Researcher: The target is a Rieske 2Fe-2S domain-containing protein from a Hydrogenedentes bacterium, and the binder is an antibody Fv.

Target: MRIVPSAEITRNAGPPVCYDPRMEERYVKIAKVSDFEGLRFRKYKLLARNVAIFRDPDGSMFATEISCKHQNWDLTTGRFEGDVVTCPRHGWIYNVRTGDCLTHESTRLRRYGLKVEGDDVFITLLPIEEN

Starting design: VH: QVQLVQSGAEVAKPGTSVKLSCKASGYTATYDNEQWVKQRPGQGLEWIGTIATFLDITGYAQKFQGKATLTADKSSKTVYMHLSSLASEDSAVYYCARLFGVRRKYRHYWGQGTSVTVSS VL: DIVMTQSHLSMSTSLGDPVSITCKASQDVDNFVAWYQQKPGQSPRRLIYSASKRHIGVPDRFTGSGAGTDFTFTISSVQAEDLAVYYCQQSYDLPYTFGGGTKLEIK

Predicted structure:
Amino acid sequence: MRIVPSAEITRNAGPPVCYDPRMEERYVKIAKVSDFEGLRFRKYKLLARNVAIFRDPDGSMFATEISCKHQNWDLTTGRFEGDVVTCPRHGWIYNVRTGDCLTHESTRLRRYGLKVEGDDVFITLLPIEEN
Amino acid sequence: QVQLVQSGAEVAKPGTSVKLSCKASGYTATYDNEQWVKQRPGQGLEWIGTIATFLDITGYAQKFQGKATLTADKSSKTVYMHLSSLASEDSAVYYCARLFGVRRKYRHYWGQGTSVTVSS
Amino acid sequence: DIVMTQSHLSMSTSLGDPVSITCKASQDVDNFVAWYQQKPGQSPRRLIYSASKRHIGVPDRFTGSGAGTDFTFTISSVQAEDLAVYYCQQSYDLPYTFGGGTKLEIK
């Protein structure tokens, strides 16, 4: 899926009277399940962020940030051992499923919400807040 | 309680090698990373190298390429550092330090140090 | 290699006084700087990580600040047990180099 540029949108918080957390859980259609035939993951750009969607052999899927938090290098170019990837530039190590950085505290990959409806894959527009 | 216990002091002749160990106990971690540090008498801390023990991925300072080799035994939570071709400048205290991660909780510990003396 | 420079080899202070120790990186290391304390005959102990975060169990009098290339470690009120050598270390790029150390002494 390609994100089509739109007119500049000012994201004004409405009056503070009625905050609805669901306004931040906006899903967009980004891919099809069939796009992952024979592939473990595919990469996407969403609101200037690099996102990867992974598909396990059992068909389950998840979405995560995929740029190294060091200098934004593409983690998919790194060496994978299961869910763990090593960035090829400077050796920072991440678990892409949990988002944990295994070499450095105080940094992590953020996850996106993901849902599948038929062959359509949707992810949240922004990373989800965890814990 | 978490501990890093290093092997005992070594006295070695020039040109030989030694194998130091650092064993972790008292925790269960999803992953950990160990660093090794050299300190010669009266001098500061000098970084040697690192090993991500879960994956056996290592990195070394250029000065220690070929001198130091890090390996891990995951079942015993022990990291070994092999020092080759010992010379007088290798006489130092060697420390291990390990970063432990469990579900976004991190702990950092140092071993007690191992003294290596290369007698000429 | 990134050079971490601690400009003072030693600093003298009086008990109860504040002291600040500086560390300058030869290139931008973001906030990936740690501070260590080493007392005579002992292993180093990590006090600060990520430039400003206190390691668990470290007293509030120890603080860190800075980002990029300039970092400061501060003891707000020096106590007798704080007499040690203090090292900075960057963990941004391999090799993860240490500063040369700053020895804290009492006048």
């Amino acid at each position: 899926m390609r994100i089509v540029p739109s007119a500049e949108i000012t994201r004004n918080a409405g009056p503070p009277v009625c905050y609805d957390p669901r306004m931040e859980e906006r899903y967009v259609k980004i891919a099809k399940v069939s796009d992952f035939e024979g592939l473990r993951f595919r990469k996407y750009k969403l609101l200037a962020r690099n996102v990867a969607i992974f598909r396990d052999p059992d068909g389950s899927m998840f979405a995560t940030e995929i740029s190294c938090k060091h200098q934004n290098w593409d983690l998919t170019t790194g060496r994978f051992e299961g869910d763990v990837v090593t960035c090829p530039r400077h050796g920072w190590i991440y678990n892409v499923r949990t988002g944990d950085c295994l070499t450095h505290e105080s940094t992590r990959l953020r996850r996106y919400g993901l849902k599948v409806e038929g062959d359509d894959v949707f992810i949240t527009l922004l990373p989800i807040e965890e814990n | 309680q978490v501990q890093l216990v290093q092997s005992g002091a070594e006295v070695a002749k020039p040109g030989t090698s030694v194998k130091l160990s650092c064993k972790a106990s008292g925790y269960t971690a999803t992953y950990d990373n160990e660093q090794w540090v050299k300190q010669r008498p009266g001098q500061g801390l000098e970084w040697i190298g690192t090993i991500a023990t879960f994956l056996d991925i290592t990195g070394y300072a250029q000065k220690f390429q070929g001198k130091a080799t890090l390996t891990a035994d995951k079942s015993s939570k022990t990291v070994y550092m092999h020092l080759s071709s010992l010379a007088s400048e290798d006489s130092a205290v060697y420390y291990c330090a390990r970063l432990f991660g469990v579900r976004r909780k991190y702990r950092h510990y140092w071993g007690q140090g191992t003294s290596v003396t290369v007698s000429s | 290699d990134i050079v971490m420079t601690q400009s003072h080899l030693s600093m003298s202070t009086s008990l109860g006084d504040p002291v600040s120790i500086t560390c300058k990186a030869s290139q931008d290391v973001d906030n990936f700087v740690a501070w260590y304390q080493q007392k005579p005959g002992q292993s180093p102990r990590r006090l600060i990580y990520s430039a400003s975060k206190r390691h668990i169990g470290v007293p509030d009098r120890f603080t860190g600040s800075g980002a990029g290339t300039d970092f400061t470690f501060t003891i707000s009120s020096v106590q007798a047990e704080d007499l040690a050598v203090y090292y900075c270390q960057q963990s941004y790029d391999l090799p993860y180099t240490f500063g040369g150390g700053t020895k804290l002494e009492i006048k």

What is the site like?

Modeller: It spans strands and loops, mixing hydrophobic side chains with histidines and charged residues. All structures and outcomes here are computed, not measured. Numbering is sequential along each chain, and binder residues are marked heavy or light. The baseline is the best design so far.

Researcher: Heavy Tyr31 rests against target Asp100 and Leu102, heavy Ala52 grazes target Ile93, and light Asp93 hydrogen-bonds to target His70. Any binding penalty from heavy Y31W + heavy A52Y + light D93Q?

Modeller: Yes, a large predicted penalty. No reliable pose emerges. The bigger rings may crowd the interface, but no single mutation can be blamed.

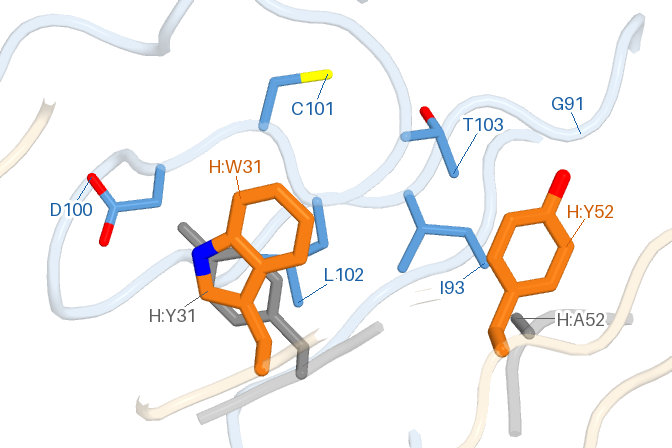
Heavy Y31W + heavy A52Y near target Ile93, Asp100 and Leu102, with old side chains gray, new ones orange and target residues blue. These views use one predicted model apiece and draw its polar contacts as dashes; only those that persist from model to model count as bonds in the text.

Researcher: Light Phe32 lies against target Trp92 and His104. How does binding shift, if at all, with heavy Y31H + light F32V?

Modeller: It shifts sharply downward in the prediction, leaving the binder's placement uncertain. Both replacements are smaller, so lost hydrophobic contact is a plausible cause.

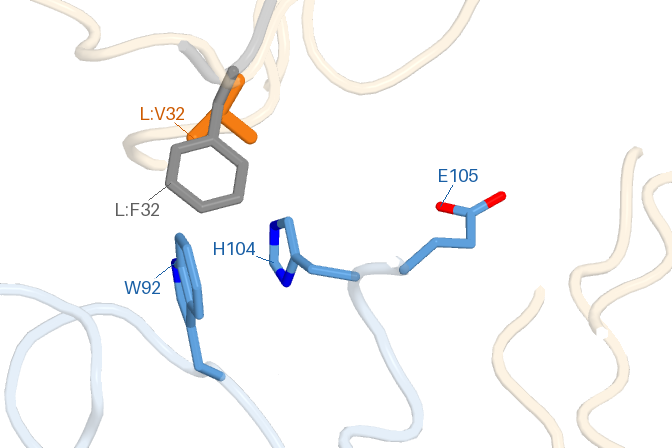
Light F32V beside target Trp92 and His104.

Researcher: Would heavy Y31I + light D93L, replacing the ring on target Leu102 and the partner of target His70, bind better or worse than the baseline?

Modeller: Far worse, as modelled, with no dependable pose. Isoleucine lacks a flat aromatic face and leucine's side chain cannot hydrogen-bond; either could matter.

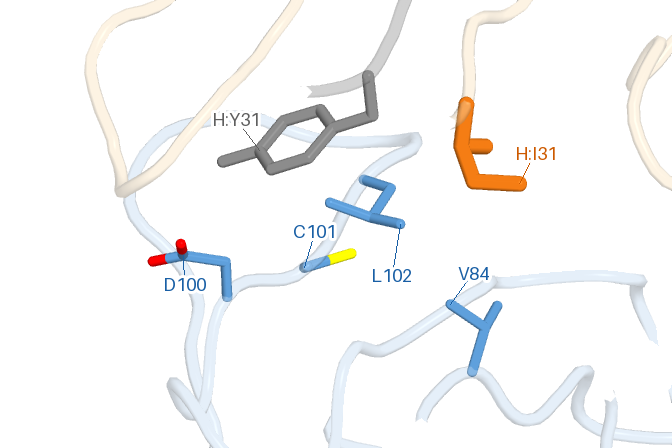
Heavy Y31I beside target Val84, Asp100 and Leu102.

Researcher: Heavy Phe54 touches target Val84. If the binder carried heavy A52G + heavy F54H + light D93S, would binding get stronger?

Modeller: No, it is expected to weaken greatly. The new contacts are unresolved, but the variant may give up both nonpolar packing and the bond to target His70.

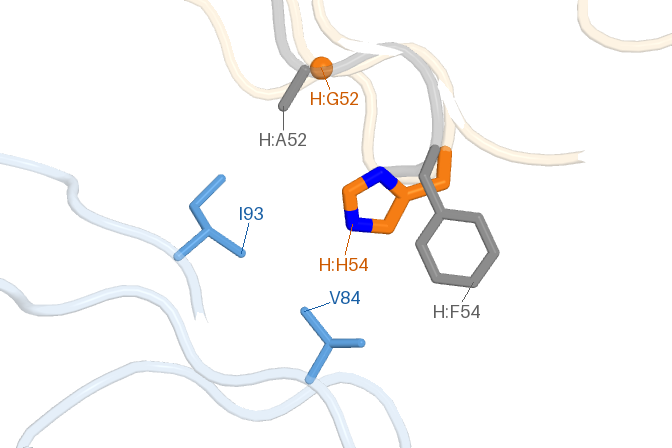
Heavy A52G + heavy F54H, laid onto the earlier design's pose, near target Val84 and Ile93.

Researcher: Light Ser50 hydrogen-bonds to target Ser106. Would the binder do better or worse after heavy F54L + light S50H?

Modeller: Much worse, the prediction says, and it settles on no convincing pose. Histidine might fit poorly against the target loop, or leucine might cover target Val84 less well.

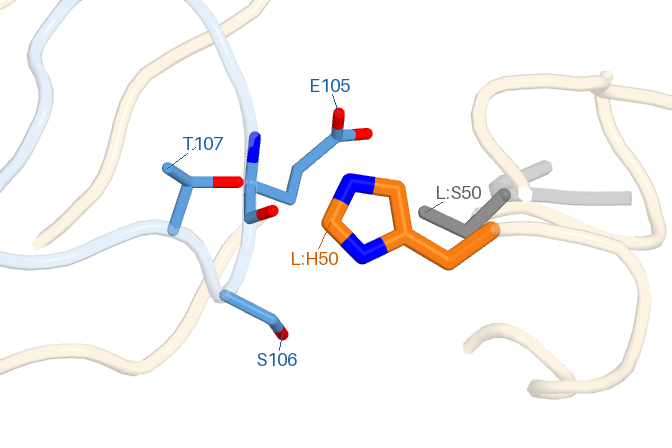
Light S50H beside target Glu105, Ser106 and Thr107.

Researcher: Heavy Tyr106 bonds to the backbone of target Cys101 and leans on target Glu105, while light Ser91's backbone bonds to target His104. Any penalty from heavy Y106E + light S91Y + light D93E?

Modeller: Yes, a severe computed penalty, without a trustworthy pose. Placing an acid near target Glu105 could cause repulsion, though the other mutations may contribute.

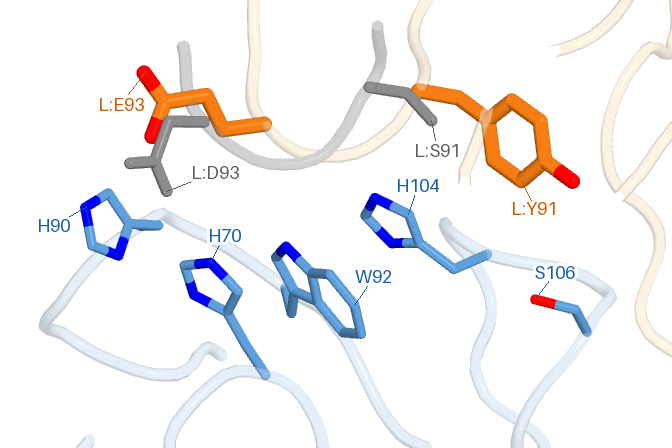
Light S91Y + light D93E near target His70, Trp92 and His104.

Researcher: Heavy Arg104 forms a salt bridge with target Glu130 but also meets the similarly charged target Arg108. Can you tell me how binding shifts with heavy R104H?

Modeller: It hardly shifts in the prediction, so the starting design remains the baseline. Histidine sits against target Arg108 and hydrogen-bonds to it and to target Asp100. Those bonds and reduced repulsion may offset the lost salt bridge.

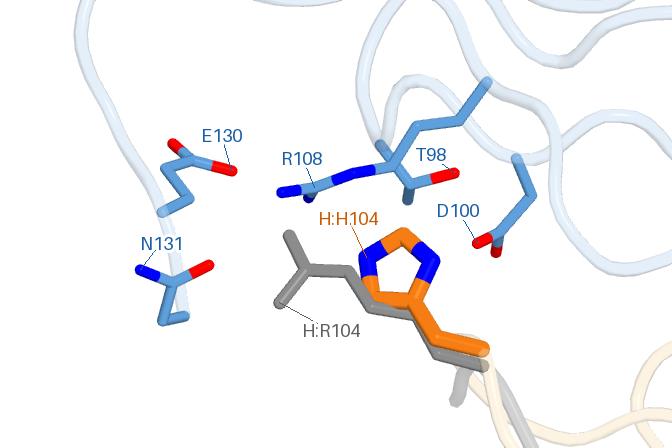
Heavy R104H among target Asp100, Arg108 and Glu130.

Researcher: Light Lys53 hydrogen-bonds to target Ser106. Would heavy Y31Q + light K53A bind better or worse than the baseline?

Modeller: Far worse, by prediction, with no clear placement. Alanine cannot keep that bond, and glutamine probably covers target Leu102 less well than tyrosine.

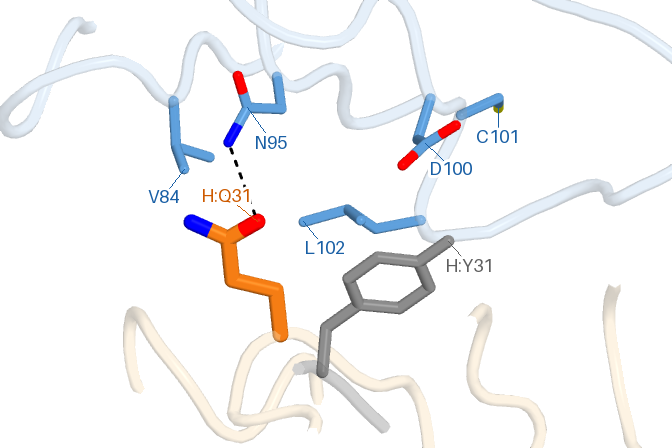
Heavy Y31Q near target Val84, Asp100 and Leu102.

Researcher: Light Leu94 only brushes target His90. If the binder carried light L94K, would binding get stronger?

Modeller: Yes, it is predicted to strengthen, and this becomes the baseline. Lysine also just brushes target His90, while heavy Tyr31 trades contact with target Asp100 for target Val84. The local contacts don't explain the gain.

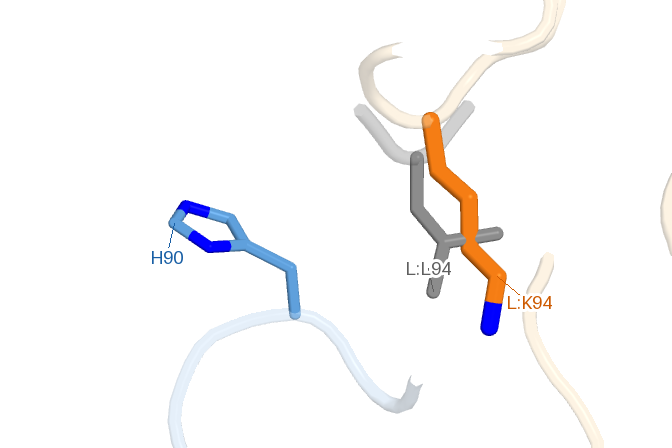
Light L94K beside target His90.

Researcher: Heavy Arg104, still near target Arg108, now bonds to the backbone of target Asn131. Light Lys53 touches and bonds to target Ser106. Better or worse after heavy R104Y + light K53S?

Modeller: Worse, as computed, so neither is kept. The tyrosine contacts target Asp100 and Arg108, with hydrogen bonds to the target's Thr98 backbone, Asp100 and Glu130. However, serine scarcely reaches target Ser106, and heavy Phe54 loses a contact with target Ile93. These losses may outweigh the added bonds.

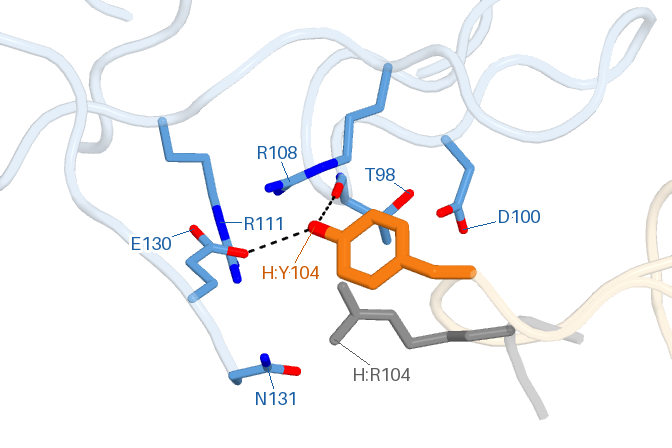
Heavy R104Y among target Thr98, Asp100, Arg108 and Glu130.

Researcher: Heavy Tyr31 lies on target Val84 and Leu102, and heavy Gly101 has no consistent contact. Any penalty from heavy Y31F + heavy G101Y?

Modeller: None; it's a predicted bonus, and both join the baseline. Heavy Phe31 sits against target Ile93 and Leu102. Heavy Tyr101 covers target Asp100 and Leu102 and hydrogen-bonds to that aspartate. Heavy Arg104 gains a bond to target Thr98's backbone, while heavy Asn33 lets go of target Leu102 and Thr103. Two rings around one leucine plausibly bury it better, though neither mutation is isolated.

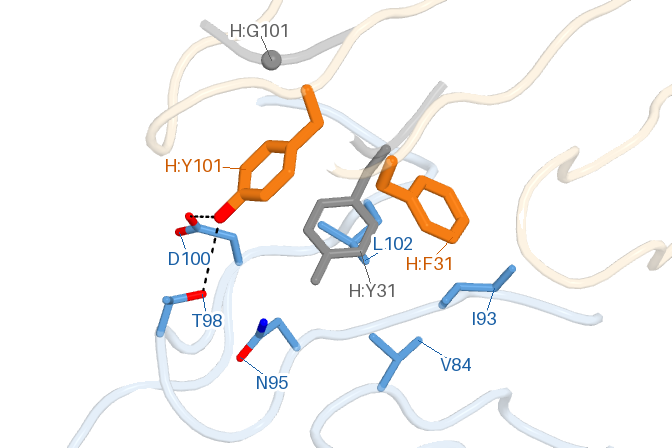
Heavy Y31F + heavy G101Y near target Ile93, Asp100 and Leu102.

Researcher: Light His55 makes no lasting target contact. How does binding shift, if at all, with light H55S?

Modeller: Modelled binding stays about level, and the baseline stands. Serine doesn't engage the target either, which probably explains it.

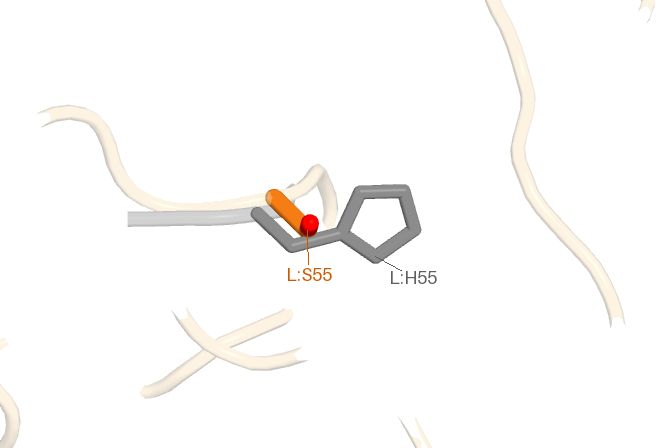
Light H55S, with no target residue close enough to draw.

Researcher: Heavy Thr30 also lacks a steady contact, while light Phe32 meets target Trp92, His104 and Thr107. Would heavy T30E + light F32Y + light H55S bind better or worse than the baseline?

Modeller: Better, by prediction, and all three are carried forward. Light Tyr32 stays against target Trp92 and His104 and adds a hydrogen bond to target Thr107, although light Ser50 loses its bond to target Ser106. Heavy Glu30 and light Ser55 make no stable contact. Adding a hydroxyl while keeping the ring is a plausible explanation, but the credit cannot be assigned to it alone.

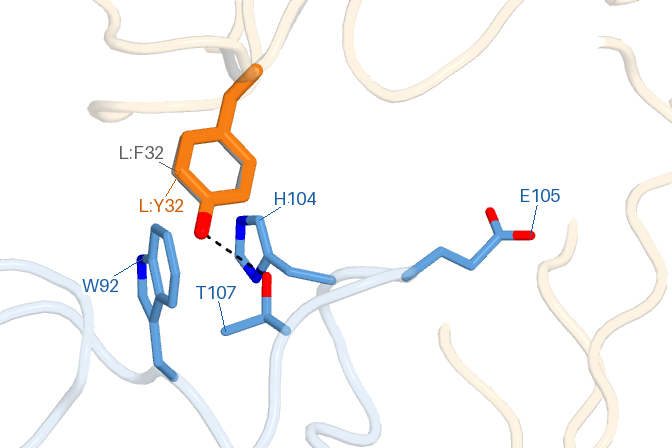
Light F32Y beside target Trp92, His104 and Thr107.

Researcher: Light Lys53 now simply rests against target Ser106. Would the binder do better or worse after light K53N?

Modeller: Neither; expected binding is similar, so lysine stays. Asparagine hydrogen-bonds to target Ser106, perhaps an even trade for the packing.

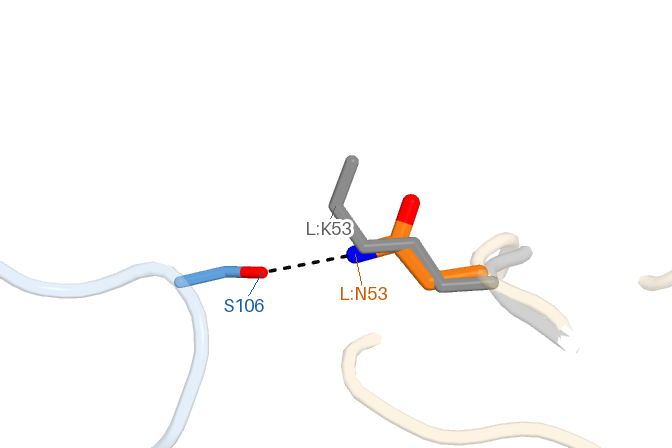
Light K53N beside target Ser106.

Researcher: Which design is best overall?

Modeller: The one carrying heavy T30E + Y31F + G101Y and light F32Y + H55S + L94K. It is predicted to bind far better than the start, with a confidently modelled interface.

Final design: VH: QVQLVQSGAEVAKPGTSVKLSCKASGYTAEFDNEQWVKQRPGQGLEWIGTIATFLDITGYAQKFQGKATLTADKSSKTVYMHLSSLASEDSAVYYCARLFYVRRKYRHYWGQGTSVTVSS VL: DIVMTQSHLSMSTSLGDPVSITCKASQDVDNYVAWYQQKPGQSPRRLIYSASKRSIGVPDRFTGSGAGTDFTFTISSVQAEDLAVYYCQQSYDKPYTFGGGTKLEIK

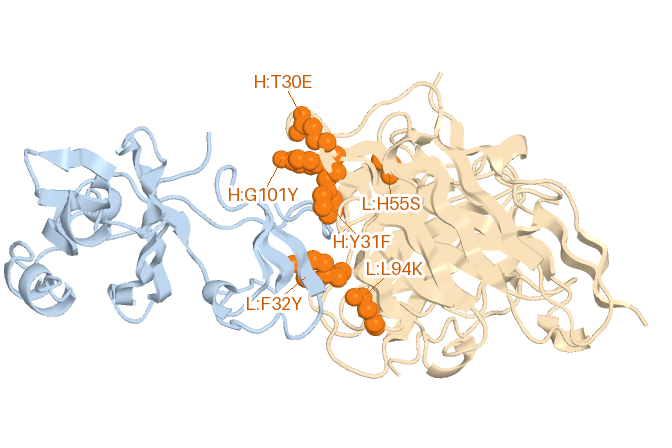
The final complex, with the target pale blue, the binder pale orange and side chains that differ from the start as orange spheres.

Researcher: What does this target want from a binder?

Modeller: The predictions favor aromatic rings on its hydrophobic patches, with hydroxyls where a polar partner is near. Heavy Phe31 and Tyr101 flank target Leu102, with the tyrosine bonding to target Asp100. Light Tyr32 covers target Trp92 and His104 and bonds to target Thr107.

They also favor keeping the surroundings of target Glu105: a positive charge from light Arg46, and packing from light Tyr49, heavy Leu99 and heavy Tyr106. Target His70 takes hydrogen bonds from light Asp93 and the light Tyr92 backbone, and target His104 from the light Ser91 backbone. Heavy position 104 tolerates histidine, and light 53 asparagine.

They discourage straying from tyrosine or phenylalanine at heavy 31, replacing light Asp93, heavy Phe54 or heavy Tyr106, removing the ring at light 32, and shortening light 53 to alanine or serine. Those warnings come from combined mutations, so each remains tentative.